# Substitutions in a minibinder against an RNA 2',3'-cyclic phosphodiesterase

The target was the RNA 2',3'-cyclic phosphodiesterase of Candidatus Moranbacteria.

Target sequence: MQKRLFVAISLPEDIKKRLFRFVEKEYRNLPVKWVRKENFHITLNFLGYILDENVLDICHSIEALAQNFQSFDLKFLGAELGPNSKAKKMIWIRGEKNKELSEFKYQLDKALGFFTREKKDFRPHITLGRIQKKEWKIISPPLKIEKNFEFSAPVSSIELFESKFEKGKRVYYVLESFSLR

Starting binder sequence: DLTEDEIYDAVEEVRMLHMEEEFDEAIRKGEALQRRLRRQARTASEDLRPVIRRALKFLRFLLAGIRRDRAQ

Predicted starting complex, target first:
Amino acid sequence: MQKRLFVAISLPEDIKKRLFRFVEKEYRNLPVKWVRKENFHITLNFLGYILDENVLDICHSIEALAQNFQSFDLKFLGAELGPNSKAKKMIWIRGEKNKELSEFKYQLDKALGFFTREKKDFRPHITLGRIQKKEWKIISPPLKIEKNFEFSAPVSSIELFESKFEKGKRVYYVLESFSLR
Amino acid sequence: DLTEDEIYDAVEEVRMLHMEEEFDEAIRKGEALQRRLRRQARTASEDLRPVIRRALKFLRFLLAGIRRDRAQ
């Protein structure tokens, strides 16, 4: 059996509520498949399909890494289209680069056997929704997403999530939470 | 020919497309990248060849998962 796994930072409930209210206030009528409030998170690594017998080793690797990192804060700046100017597929909240996060992400990718380059700055983001391309393209004039929305999010743990498709929707389950120091 | 950095970026693009559930595009770009890297491997420097080999191995893993998700 295999599980569809990803590693992410969970967000506090008050931040999820603020993000939800921001989306409802600013963008509610756009042709976007919006992420549900409970599903807001910061993705670190999408692992894909992992054999059940390998899940424990992944957990041990994440735990070992987490014990070497102190808790830190991330700063988020505002809404934009992503992932880049050529491929506008989603609306997200862009985060500021953070050295502790970049090092953690690099070491995480190395520990889990992913193809990764030497240290690169990692810019965190929180996906708000995925653009419905057909409906988006006919908006006239073309829509520009650029809105300040600043906040800090604490990072005190790392989570391993299982992503399941249930009753026509994507549902996330926390398999394990790993505290930072 | 792709540089080391361009190889890493191209592989990451495929992984991101998978996560965002853009399965057809992820498969197209992943398969095209495999073909390009196989060609480049024939003439690649001793320094770059190990990077290409690791990239090709990882792309096989990625594409298997993407195809599974699309089939659902």
């Amino acid at each position: 059996m295999q599980k569809r796994l990803f590693v992410a930072i969970s967000l506090p409930e008050d931040i999820k509520k603020r993000l939800f209210r921001f989306v409802e206030k600013e963008y509610r009528n756009l042709p976007v498949k919006w992420v549900r409030k409970e599903n807001f998170h910061i993705t670190l690594n999408f692992l894909g399909y992992i054999l059940d017998e390998n899940v424990l080793d992944i957990c041990h690797s994440i735990e070992a890494l987490a014990q070497n990192f102190q808790s830190f804060d991330l700063k988020f700046l505002g809404a934009e289209l992503g992932p880049n100017s050529k491929a506008k597929k989603m609306i997200w909240i862009r985060g500021e680069k953070n050295k502790e996060l970049s090092e953690f992400k690099y070491q995480l990718d190395k520990a889990l056997g992913f193809f990764t380059r030497e240290k690169k700055d990692f810019r965190p983001h929180i996906t708000l929704g995925r653009i419905q391309k057909k409906e988006w393209k006919i908006i006239s004039p073309p829509l520009k997403i650029e809105k300040n929305f600043e906040f800090s999010a604490p990072v005190s743990s790392i989570e391993l999530f299982e992503s399941k498709f249930e009753k026509g929707k994507r549902v996330y389950y926390v398999l394990e939470s790993f505290s930072l120091r | 020919d792709l540089t080391e950095d361009e190889i890493y970026d191209a592989v990451e693009e495929v992984r991101m497309l998978h996560m965002e559930e853009e399965f057809d595009e992820a498969i197209r770009k992943g398969e095209a990248l495999q073909r390009r890297l196989r060609r480049q491997a024939r003439t690649a420097s001793e320094d770059l060849r190990p990077v290409i080999r690791r990239a090709l191995k990882f792309l096989r893993f990625l594409l298997a998962g993407i195809r599974r998700d699309r089939a659902q």

All structures and binding effects were computed rather than measured, so experiments might show otherwise.

1. The first variant carried Q72F, at the binder's C-terminus, where Gln72 had hydrogen-bonded to target Tyr49. Relative to the reference (the best design so far, here the starting binder), predicted affinity was lowered. Phe72 found no stable contact, and binder Arg68 lost its hydrogen bond to target Gln2. The ring probably offered nothing to replace these polar interactions, and Gln72 was retained.

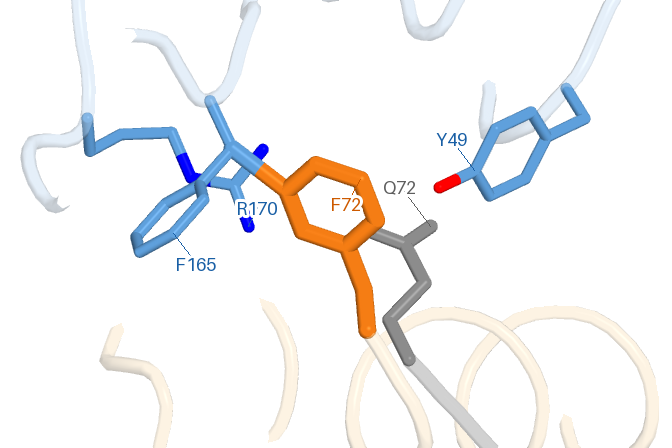
Q72F, with the old side chain in gray, the new one in orange, and target Tyr49, Phe165 and Arg170 in blue. Dashes in these pictures mark polar contacts in a single prediction; a bond that most other predictions lack is treated as absent in the text.

2. M19D replaced a methionine in binder helix 1 that had rested against target Thr43 and Phe46. With the reference as the baseline, the substitution raised predicted affinity, and it was carried forward. The binder shifted, with Asp19 forming salt bridges to target Arg4 and Arg170 and a hydrogen bond to Ser163. Binder Glu13 gained a salt bridge to target Lys89, while binder Arg15 lost its hydrogen bond to target Asn45. Pairing a carboxylate with the target's arginines likely outweighed the contacts given up.

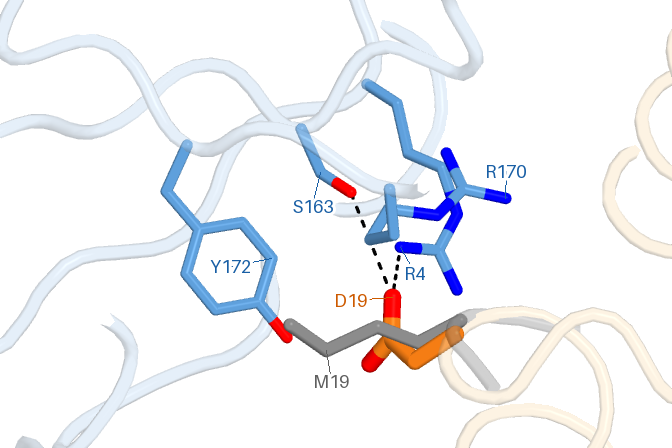
M19D, with the old binder overlaid on the new pose, beside target Arg4, Ser163, Arg170 and Tyr172.

3. Y8H altered a helix 1 tyrosine that had lain along target loop residues Phe115, Thr116 and Arg117 and hydrogen-bonded to the Thr116 backbone. With this substitution, computed affinity stayed about where it was, and the reference was unchanged. His8 lacked the hydrogen bond but touched the same residues, and binder Ile7 gained contact with target Phe115. A smaller ring appeared sufficient to cover this loop.

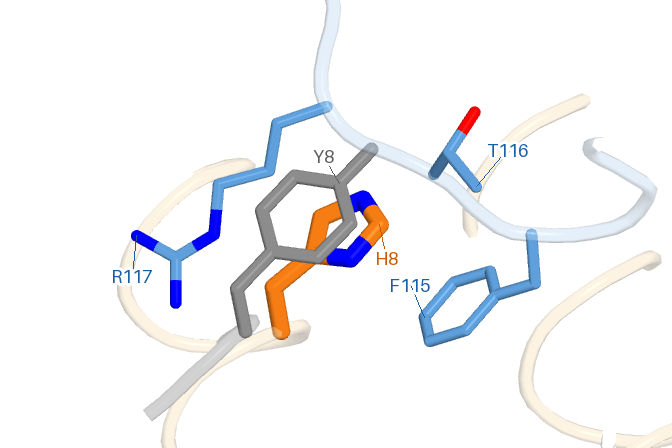
Y8H beside target Phe115, Thr116 and Arg117.

4. R15Q was considered next. In helix 1, Arg15 had leaned on target Phe46 and bonded through its own backbone to target Arg4. Relative to the reference, modelled affinity was lowered, so the arginine stayed. Gln15 preserved both interactions, but binder Phe58 lost contact with target Phe46. The longer arginine may have supported the neighboring packing, although its own contacts did not explain the difference.

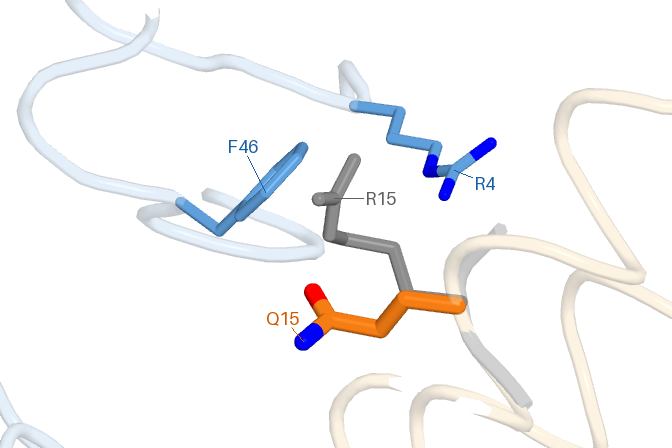
R15Q with target Arg4 and Phe46.

5. F58T changed a helix 3 phenylalanine that had packed against target Phe46, Gly48 and Phe115. Against the reference baseline, it lowered predicted affinity sharply and was dropped. The variant could not be placed reliably on the target, so no new contacts could be assigned. Threonine was presumably too small and polar to replace a ring that reached both target phenylalanines.

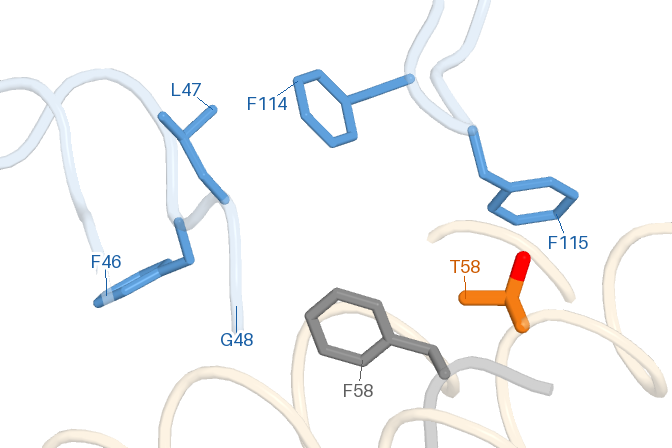
F58T with target Phe46, Leu47, Gly48, Phe114 and Phe115.

6. K57R exchanged one basic residue for another in helix 3, where Lys57 had touched target Phe114. With the arginine, expected affinity remained about the same, and the reference stood. Arg57 made no persistent contact, while binder Glu21 gained a salt bridge to target Lys33. The contact with Phe114 probably contributed little, or its loss was offset.

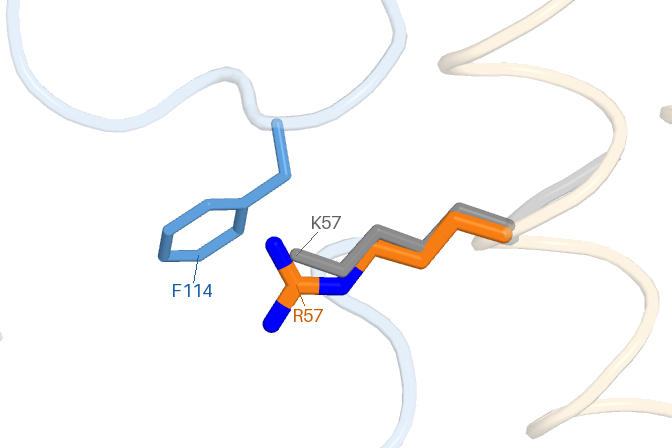
K57R beside target Phe114.

7. The next substitution was H18Q, in helix 1. His18 had hydrogen-bonded to target Arg4 and Arg170 and packed against Arg4 and Tyr49. Relative to the reference, predicted affinity was raised, and H18Q+M19D became the new reference. Gln18 kept the Arg4 interactions and a bond from its backbone to Arg170, while its side chain bonded to Tyr49 in place of Arg170. The flexible amide, which both donates and accepts hydrogen bonds, may have fitted this polar site better than the ring.

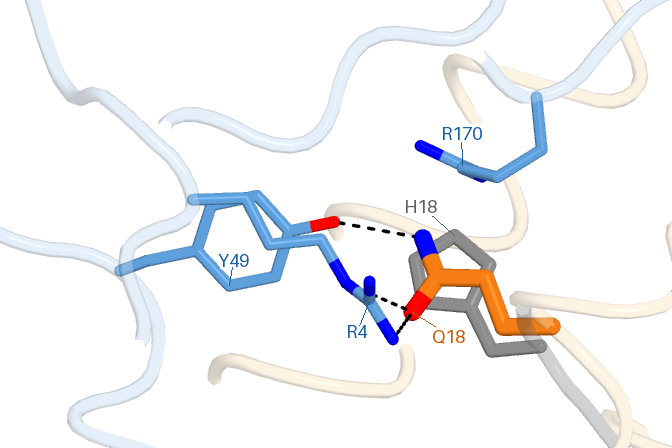
H18Q with target Arg4, Tyr49 and Arg170.

8. E22D shortened a glutamate in the loop after helix 1 that had only grazed target Lys33 and Arg130. With the reference as the baseline, it greatly lowered computed affinity and was not kept. Asp22 formed a salt bridge to target Lys89 in a shifted pose. Binder Asp19 now lay against target Phe46, and binder Glu12 lost its salt bridge to target Arg117. The cost probably came from this wider rearrangement, which placed a carboxylate against a nonpolar ring.

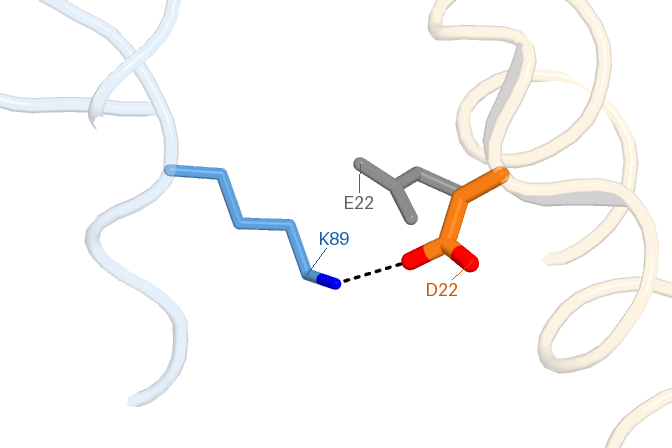
E22D, with the old binder overlaid on the new pose, beside target Lys89.

9. D69E lengthened an acidic side chain in helix 3 that had contacted target Phe165 and formed a salt bridge with Arg170. With this substitution, predicted affinity rose, and the reference became H18Q+M19D+D69E. Glu69 had the same partners, while binder Gln72 lost contact with target Phe165. The extra methylene may have eased the salt bridge geometry, but the contacts alone did not account for the gain.

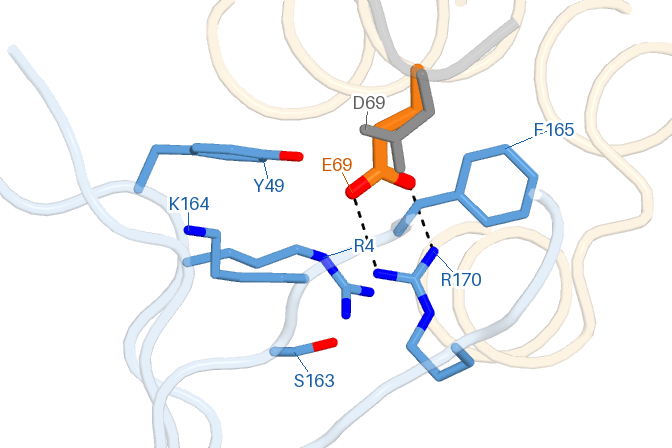
D69E with target residues including Arg4, Tyr49, Phe165 and Arg170.

10. E20A was examined at the end of helix 1. Glu20 had lain against target Arg130 in a salt bridge, with its backbone bonded to target Lys33. Relative to the reference, modelled affinity was much lower, and Glu20 was retained. The binder moved, leaving Ala20 against target Lys89 and Met90, and binder Arg15 and Gln18 lost their hydrogen bonds to target Arg4. The pairing with Arg130 likely helped hold the whole helix in position.

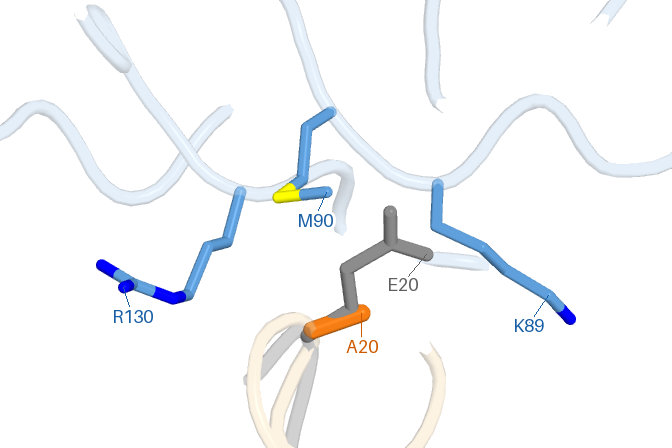
E20A, with the old binder overlaid on the new pose, beside target Lys89, Met90 and Arg130.

11. E21L removed a charge from the adjoining binder loop. Glu21 had formed a salt bridge with target Lys33, packed against Phe165, Lys169 and Arg170, and bonded to the Arg170 backbone. The substitution kept predicted affinity near baseline, and the reference did not change. Leu21 retained the packing without the polar bonds, and binder Gln72 regained contact with target Phe165. Those bonds may have added little, or nonpolar contact may have compensated.

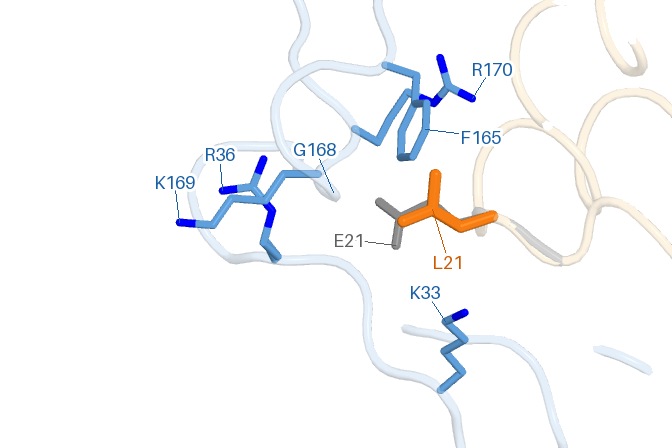
E21L with target residues including Lys33, Phe165, Lys169 and Arg170.

12. D19Q put a neutral amide in place of binder Asp19, which in the current reference had a salt bridge to target Arg4 and a bond from its backbone to target Arg170. With glutamine, computed affinity fell steeply, and the variant was set aside. The pose shifted, with Gln19 against target Phe46 and its backbone bonded to Arg4. Binder Arg15 left Phe46 and approached the like-charged target Lys105. Hydrogen-bonding capacity apparently could not stand in for the negative charge.

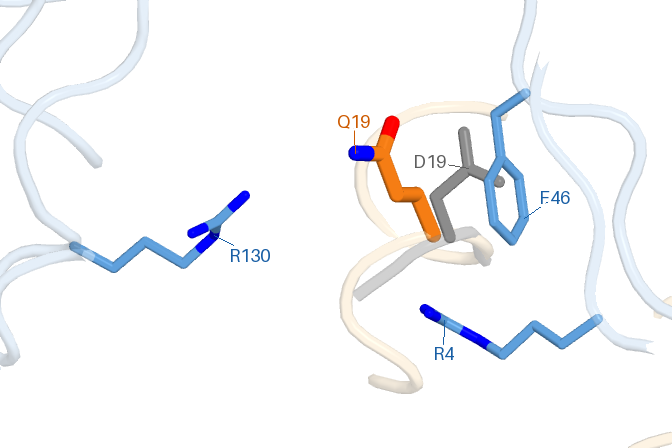
D19Q, with the old binder overlaid on the new pose, beside target Arg4, Phe46 and Arg130.

13. Another variant carried E21D, shortening the loop glutamate that had paired with target Lys33 and touched Phe165, Lys169 and Arg170. Relative to the reference, expected affinity was neither clearly raised nor lowered, and Glu21 stayed. Asp21 remained against Phe165 and formed its salt bridge with Arg170 instead. Together with E21L, this suggested a position tolerant of changes in both length and charge.

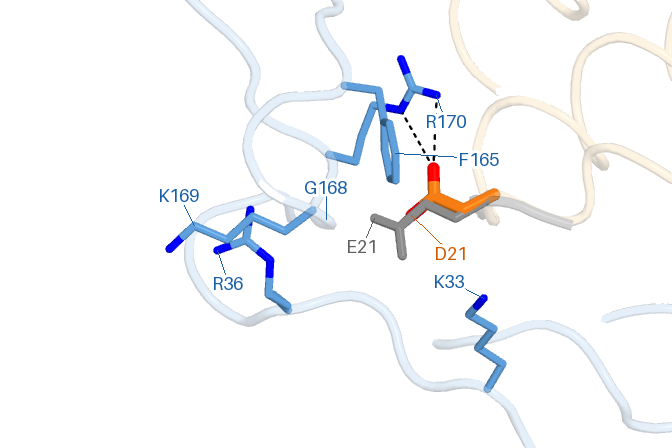
E21D with target residues including Lys33, Phe165, Lys169 and Arg170.

14. D9G removed a helix 1 side chain that had formed a salt bridge with target Arg117. Compared with the reference, it left predicted affinity around baseline and was not adopted. Gly9 had no lasting contact with the target. The bridge probably contributed little, as is common when charged groups can be solvated by water instead.

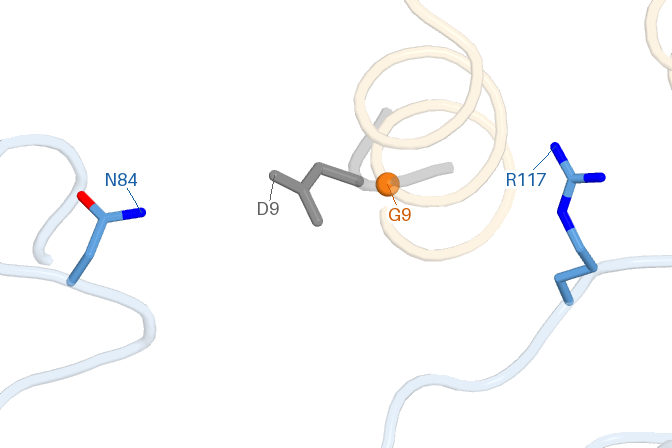
D9G with target Asn84 and Arg117.

15. D19S replaced the binder aspartate paired with target Arg4 by a small, neutral residue. With serine, modelled affinity fell far below that of the reference, and Asp19 was kept. The binder shifted and Ser19 settled against target Phe46. Binder Glu13 lost its salt bridge to target Lys89, and binder Arg15 lost its contacts with target Arg4 and Phe46. Methionine, glutamine and serine at position 19 had all lain against Phe46 despite their different sizes, suggesting that charge was what favored the reference pose.

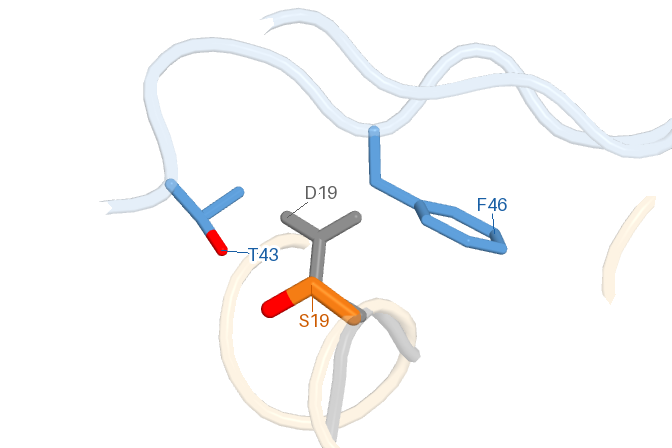
D19S, with the old binder overlaid on the new pose, beside target Thr43 and Phe46.

The best design overall was H18Q+M19D+D69E. Its predicted affinity was far above that of the starting binder, and its interface was modelled with confidence.

Final binder sequence: DLTEDEIYDAVEEVRMLQDEEEFDEAIRKGEALQRRLRRQARTASEDLRPVIRRALKFLRFLLAGIRRERAQ

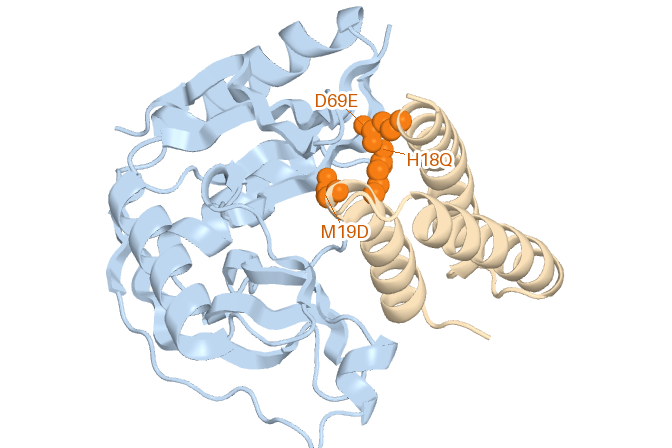
The whole final complex, with the target in pale blue, the binder in pale orange, and side chains that differ from the start as orange spheres.

The predictions favored a binder that presented acidic and polar groups to the target's basic residues: an aspartate at position 19 for target Arg4, a glutamate at 20 for Arg130, a glutamine at 18 for Arg4 and Tyr49, and a glutamate at 69 for Arg170. They also favored substantial packing on the target's aromatic surface, with binder Phe58 reaching target Phe46 and Phe115 and the long side chain of binder Arg15 also covering Phe46. Binder positions 8, 9, 21 and 57 tolerated the substitutions tried, even when a salt bridge or hydrogen bond was lost.

The changes to avoid, by these predictions, were chiefly a neutral residue at binder position 19, alanine at 20, a small polar residue at 58 and a shorter acid at 22, followed by glutamine at 15 and phenylalanine at 72. The favored designs kept the aromatic packing intact while holding the acidic end of helix 1 against the target's arginines.